Engineer: The target is the transcriptional repressor PaaX-like central Cas2-like domain-containing protein.

Target sequence: MMAQVIVSLSEKGKLRVLNICLRRLNDRKEHWDKKWRMVAFDIPNIHRKGRDAVRYRLRSGGFYKLQESMFIHPYNCEREIRDLAALFKLEKYVSFALLDFIDGQDGLIKLFKLN

Starting minibinder: GAAKPSLSYDELLKIDKEMGYEDFGNLNVPPEVAKILQKLLSQESVPLNEKQLKKVLKWLKKKIKKSKGKEKKQYQELYDEFDAALKELKKQNQ

This is the structural model for those sequences.
Amino acid sequence: MMAQVIVSLSEKGKLRVLNICLRRLNDRKEHWDKKWRMVAFDIPNIHRKGRDAVRYRLRSGGFYKLQESMFIHPYNCEREIRDLAALFKLEKYVSFALLDFIDGQDGLIKLFKLN
Amino acid sequence: GAAKPSLSYDELLKIDKEMGYEDFGNLNVPPEVAKILQKLLSQESVPLNEKQLKKVLKWLKKKIKKSKGKEKKQYQELYDEFDAALKELKKQNQ
């Protein structure tokens, strides 16, 4: 029986932890399961500043931009993406897909050094 | 404790701009600390014991020592959140 305390971070604290977790994605080296994680979003222009903040973080986290609102990563990241969207209150505009194949993946394999 | 007031969309964007997304280099996050941080990101609240809190605080203290300016302030503020939790745990244990 170990004494415990319930810890809950402020939204500011969660944003800092999110940045830490996203940066760890960019530094990971692990076995690639040959699947792609795609993030797609359709965020209305009324929320364009939040859309820009999401894009910025995806690019800084090592995601490759396929299109303005479509990003791809080789490693597990669904939790980080859903937490990113939730923190900016944009979760209903964000979709996550796991893909077995994408056009041009030989170039992506080279880019991410997945050999 | 009590429910924390959420930030408005504009307030969150302002904080995001002020924080920036600087390259801190290699984070060297210990595996157990990384798991704790991931849980805290994904869950509204997480029960932690003294050993876990001290591991997080030790890592943050190292990051504070190695950082400057805005980055240092960001790590210090996060440290303060975990330190407050440790103090509350010790208060409960008398």
């Amino acid at each position: 029986m170990m004494a415990q305390v319930i810890v809950s971070l402020s939204e500011k604290g969660k944003l800092r932890v999110l940045n830490i977790c996203l940066r760890r994605l960019n530094d990971r080296k692990e076995h690639w399961d040959k699947k792609w994680r795609m993030v797609a979003f359709d965020i209305p222009n009324i929320h364009r500043k939040g859309r820009d903040a999401v894009r910025y973080r995806l690019r800084s986290g090592g995601f490759y931009k396929l299109q303005e609102s479509m990003f791809i990563h080789p490693y597990n990241c669904e939790r980080e993406i859903r937490d990113l969207a939730a923190l900016f209150k944009l979760e209903k505009y964000v979709s996550f897909a796991l893909l077995d194949f994408i056009d041009g993946q030989d170039g992506l394999i080279k880019l991410f050094k997945l050999n | 404790g009590a429910a924390k007031p959420s930030l408005s969309y504009d307030e969150l964007l302002k904080i995001d701009k002020e924080m920036g997304y600087e390259d801190f280099g290699n984070l060297n996050v210990p595996p157990e600390v990384a798991k704790i941080l991931q849980k805290l990101l994904s869950q509204e609240s997480v029960p932690l014991n003294e050993k876990q809190l001290k591991k997080v605080l030790k890592w943050l203290k190292k990051k504070i020592k190695k950082s400057k300016g805005k980055e240092k302030k960001q790590y210090q503020e996060l440290y303060d959140e975990f330190d407050a939790a440790l103090k509350e745990l010790k208060k409960q244990n008398q």

Analyst: Every structure and binding outcome here is computed, not measured.

Engineer: What does D16->M do in the binder's first helix?

Analyst: Computed binding goes down sharply. D16 forms a salt bridge with target R57, whereas the uncharged methionine only grazes target S60. The pose shifts, and neighboring binder residues lose contact with target L15, K49 and F88. The charge pair probably helps position this helix, and the starting design remains the baseline.

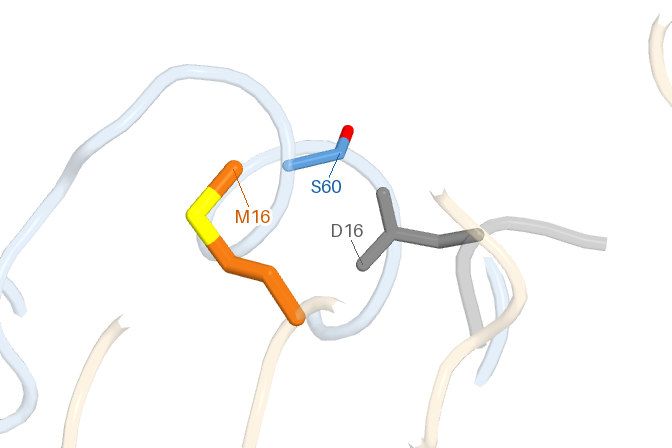
D16->M near target S60, with the old binder overlaid on the new pose, the old side chain gray, the new one orange and the target blue. The close-ups each come from a single predicted structure, whose polar contacts are dashed; only those that persist from model to model count as bonds in the text.

Engineer: How about L7->M in the opening loop, with L53->I in the third helix?

Analyst: The variant scores level with the baseline, so neither swap is kept. Methionine still touches target E11, while its backbone hydrogen bond moves from there to target K89. Binder position 53 stays marginal to the interface.

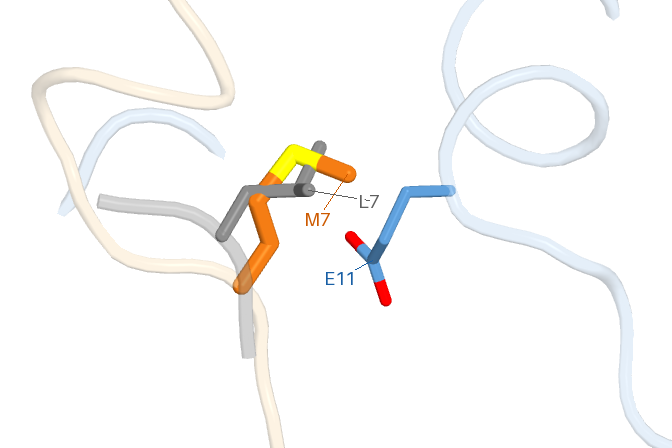
L7->M beside target E11.

Engineer: And V29->E, in the loop before the second helix?

Analyst: Computed binding holds steady, and valine stays. A nonpolar contact with target R24 becomes a salt bridge, and binder L27 also reaches that arginine. The new attraction may only offset the cost of drawing charges out of water.

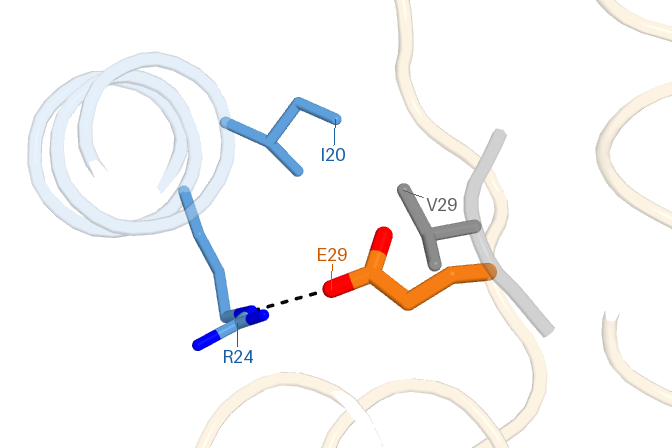
V29->E with target I20 and R24.

Engineer: What happens with L41->I in the second helix?

Analyst: It makes no real difference in silico and is not adopted. Both isomers lie against target K14, V17, L18, C21 and D83, suggesting that this patch accepts either shape. A new hydrogen bond from binder Q38 to target D83 brings no evident benefit.

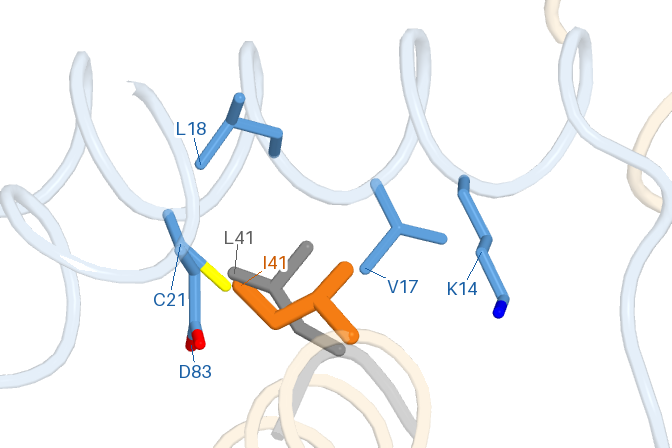
L41->I among target K14, V17, L18, C21 and D83.

Engineer: What about Q38->F in that helix, plus P47->F in the binder's strand?

Analyst: This variant scores far below the baseline. F38 rests against target C21, R79 and E80, which glutamine only skims, and F47 reaches target I6 as well as Q4. Meanwhile, binder Y21 loses target N19 and Y56. A ring may suit the charged patch poorly, but the contacts do not explain so large a drop or single out either swap.

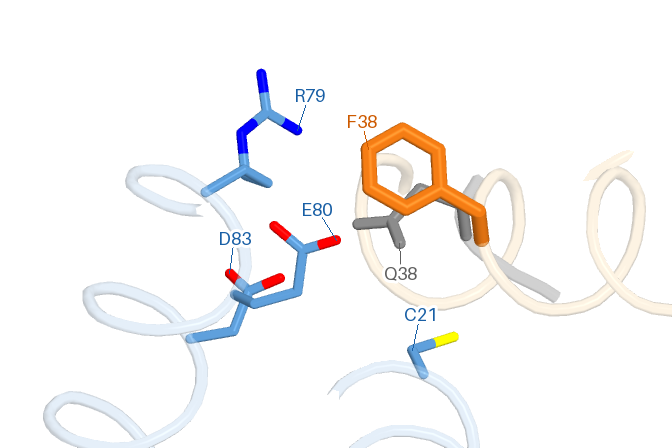
Q38->F near target C21, R79, E80 and D83.

Engineer: Staying in the strand, how does L48->S fare?

Analyst: The modelled interface is about as good as before, and leucine stays. Serine gives up the side-chain contact with target V7 but preserves the backbone hydrogen bond to target V5. Strand pairing seems to matter more here than the side chain.

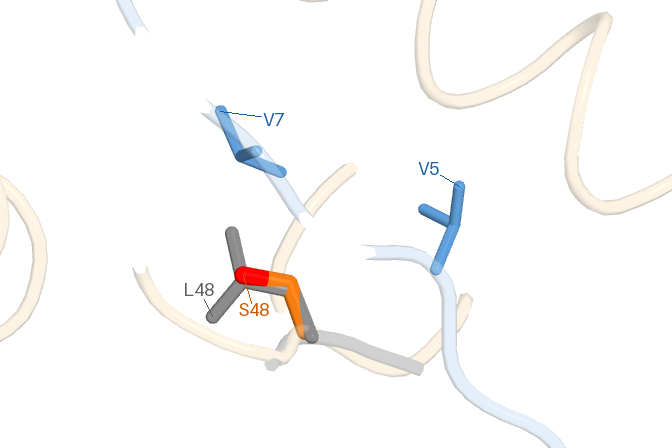
L48->S alongside target V5 and V7.

Engineer: And L48->M together with Y75->L in the fourth helix?

Analyst: Computed binding is essentially unchanged, so the baseline stands. Methionine keeps both the backbone pairing with target V5 and the contact with V7. Binder Y75 only brushes target I20 and R23, so there is probably little to lose when leucine fails to reach them.

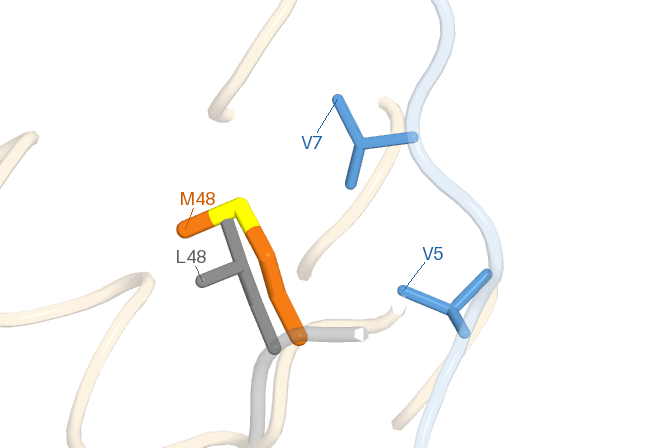
L48->M alongside target V5 and V7.

Engineer: What comes of L12->W and L13->V in the first helix?

Analyst: The modelled interface improves, and both swaps enter the baseline. Where L12 meets only target F88, tryptophan spreads across target E11, L15, L87 and F88 and hydrogen-bonds to the L87 backbone. V13 keeps target K49 and trades A53 for F88. The indole's broad face and NH donor plausibly suit this largely hydrophobic patch, though neither swap is tested alone.

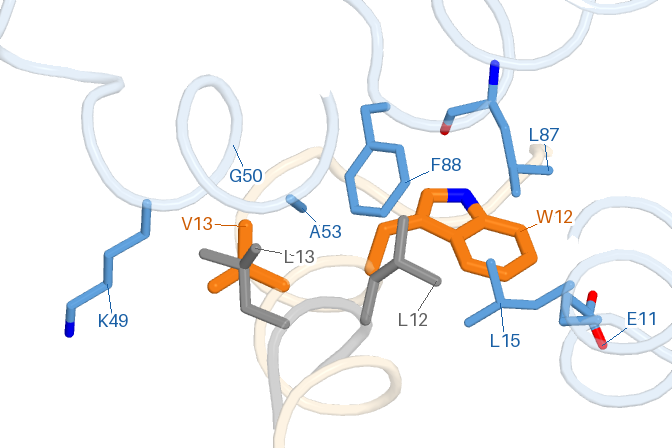
L12->W and L13->V with target E11, L15, K49, A53, L87 and F88.

Engineer: How do Y75->E and E81->Y behave in the fourth helix?

Analyst: They underperform in silico and are dropped. E81 hydrogen-bonds to both the side chain and backbone of target S10. Tyrosine instead lies along target V7, S8 and L9, bonding to the S8 backbone, while binder F82 loses target L9. E75 makes no lasting contact. Losing the S10 bonds may be the cost, but the swaps cannot be separated.

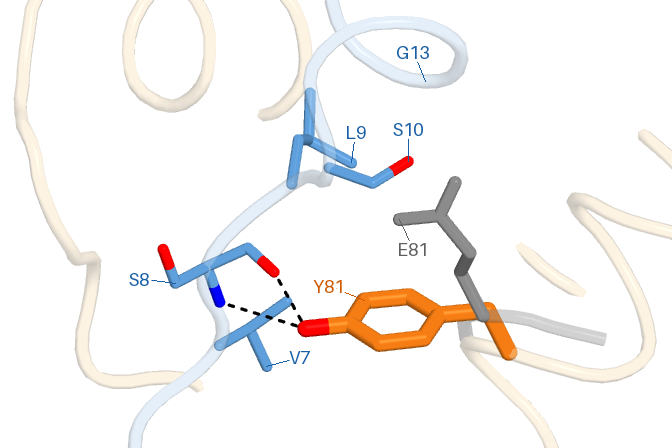
E81->Y near target V7, S8, L9 and S10.

Engineer: What about Y9->N in the first helix and F24->Y in the following loop?

Analyst: Computed binding goes down, so neither is kept. Y9 sits against target H47, G50 and L90 and hydrogen-bonds to the H47 and G50 backbones, while asparagine holds none of these. Either ring at binder position 24 touches target R23, making the loss of Y9 the likelier cause.

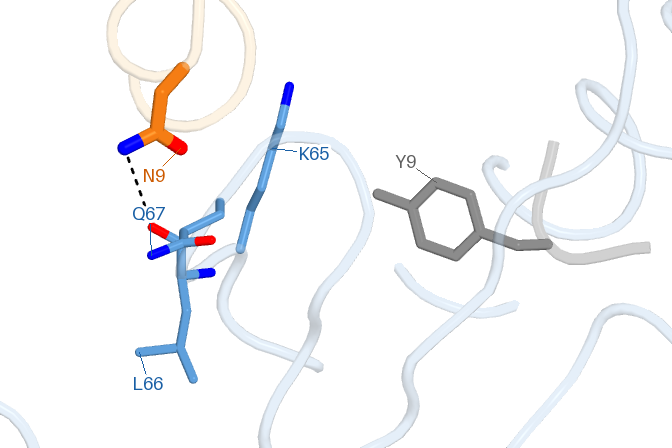
Y9->N with target K65, L66 and Q67, the old binder overlaid on the new pose.

Engineer: And Q74->A in the fourth helix?

Analyst: It scores above the baseline and is carried forward. Alanine still touches target R16, although the backbone hydrogen bond to it disappears. Binder E22 now lies against that arginine and forms a salt bridge. The smaller side chain may let the arginine settle beside an acidic partner.

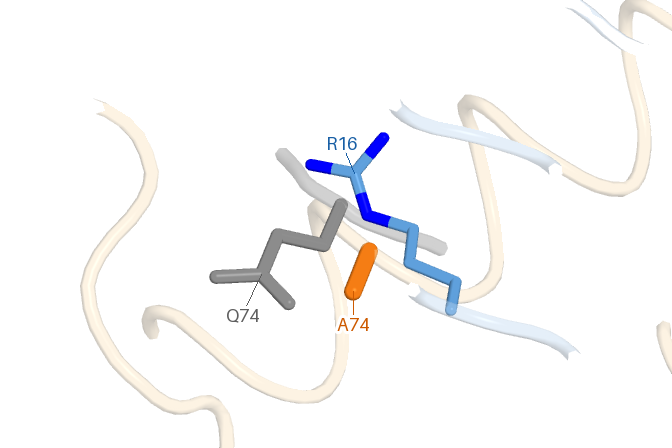
Q74->A beside target R16.

Engineer: What do G1->N at the binder's tip and L27->V in a loop do?

Analyst: The result is a tie in silico, and the baseline stays. Neither residue at the tip engages the target. Valine keeps leucine's contacts with target I20, R23 and R24, and its added backbone hydrogen bond to target D27 gives no apparent advantage.

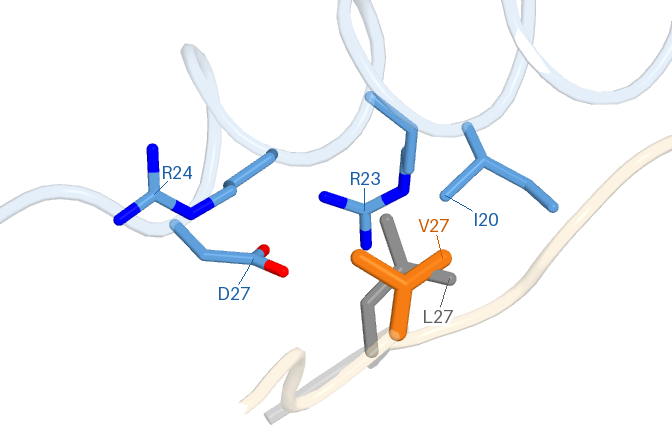
L27->V among target I20, R23, R24 and D27.

Engineer: How about D16->Y, with S45->E just before the strand?

Analyst: The modelled interface deteriorates severely. Tyrosine finds no stable partner, forfeiting the salt bridge to target R57 and the contact with F88. Binder Y9 also loses its hydrogen bonds to target H47 and G50, while position 45 moves from target S8 to I6. Since D16->M alone also causes a large drop, losing the aspartate is the probable reason.

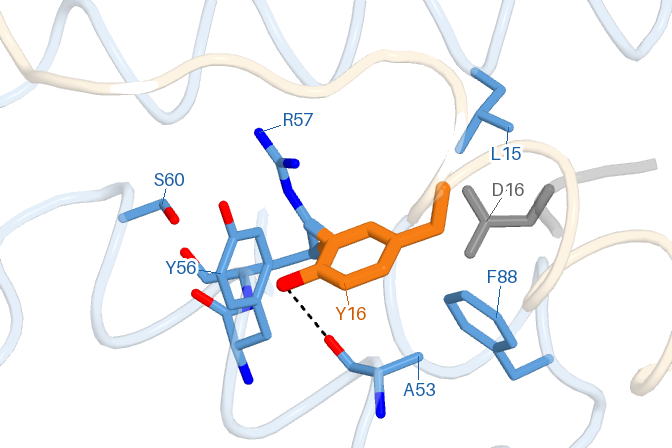
D16->Y with target L15, A53, Y56, R57, S60 and F88.

Engineer: What follows from Y21->P after the first helix and A34->L in the second?

Analyst: Computed binding stays about where it is, and both are set aside. In this baseline, Y21 hardly reaches target R57, whereas proline settles against target Y56. Leucine meets target R24 as alanine does. Binder E22 gains a backbone hydrogen bond to target Y56, perhaps balanced by lost bonds to target D83 and K14.

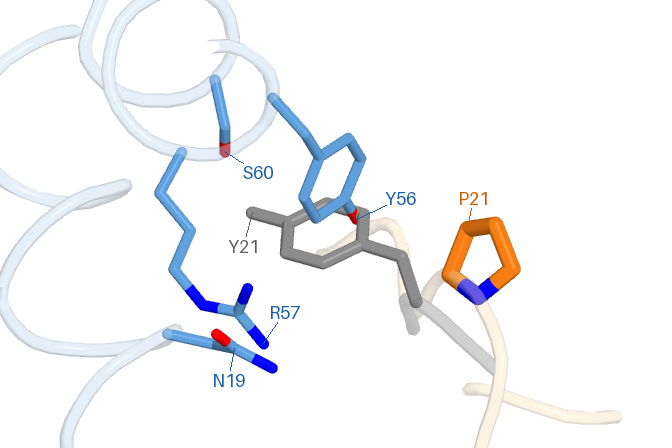
Y21->P near target N19, Y56, R57 and S60.

Engineer: And E44->N, in the loop leading to the strand?

Analyst: It scores on a par with the baseline, so glutamate remains. The hydrogen bond to target S8 comes from the binder's backbone and survives, which likely explains the tolerance.

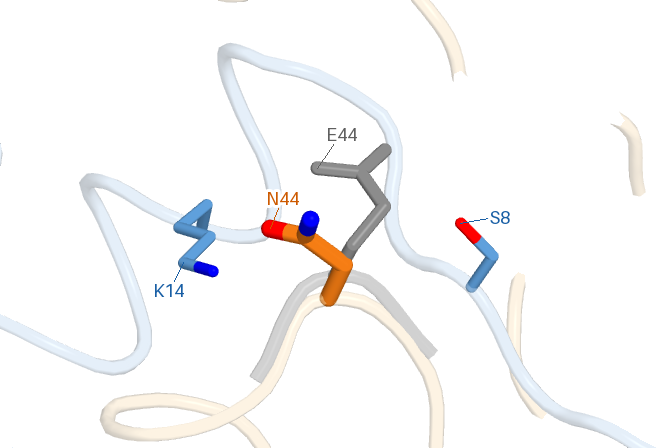
E44->N with target S8 and K14.

Engineer: What about the loop swaps V29->W and S45->F?

Analyst: The pair underperforms in silico and is not kept. Tryptophan adds target I20 and C21 to the R24 contact, and phenylalanine adds target I6 to S8. However, binder A34 loses target R24, and binder S42 loses its hydrogen bond to target D83. The extra bulk may disturb the second helix, though either swap could be responsible.

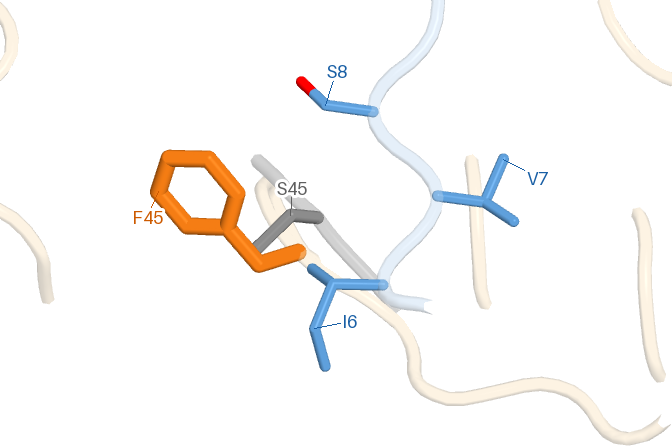
S45->F beside target I6, V7 and S8.

Engineer: How does Y21->P fare alongside P5->S in the opening loop?

Analyst: The modelled interface neither improves nor deteriorates appreciably, leaving the baseline in place. Binder position 5 has no steady partner either way, and P21 again meets target Y56. New hydrogen bonds from binder D23 to target Y56 and binder S42 to target R79 yield no clear gain.

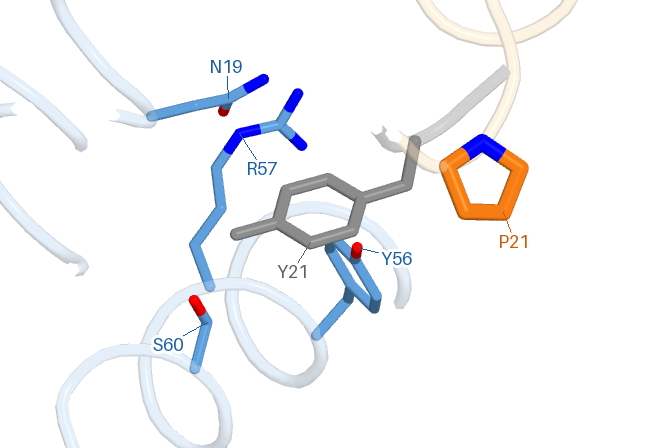
Y21->P with target N19, Y56, R57 and S60.

Engineer: Which design is best overall?

Analyst: The one carrying L12->W, L13->V and Q74->A. It far outperforms the start in silico, and its interface is predicted with confidence.

Final sequence: GAAKPSLSYDEWVKIDKEMGYEDFGNLNVPPEVAKILQKLLSQESVPLNEKQLKKVLKWLKKKIKKSKGKEKKAYQELYDEFDAALKELKKQNQ

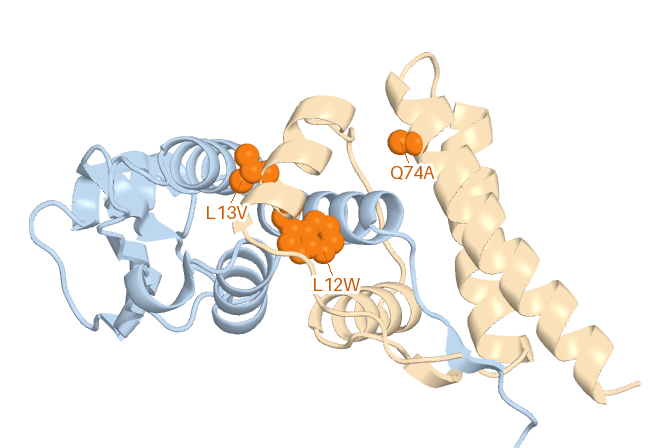
The final complex, with the target pale blue, the binder pale orange and the side chains changed by L12->W, L13->V and Q74->A as orange spheres.

Engineer: What does this target want from a binder?

Analyst: In the first helix, the predictions favor an acidic D16 facing target R57, and a Y9 long enough to hydrogen-bond to the target backbone at H47 and G50. They also favor a large aromatic W12 paired with a compact V13 around target F88. In the fourth helix, a small A74 is preferred beside target R16, with binder E22 supplying the opposite charge from a loop, and a polar E81 appears to suit target S10.

The binder's strand pairs through the backbones of V46 and L48 with target V7 and V5, and position 48 tolerates varied side chains. Binder position 41 accepts either leucine or isoleucine. The predictions argue most strongly against replacing D16 with an uncharged, bulky residue. With less certainty, because those swaps come in pairs, they disfavor shortening Y9 or placing aromatics at binder positions 29, 38, 45, 47 and 81, where wider contact comes with lower computed binding.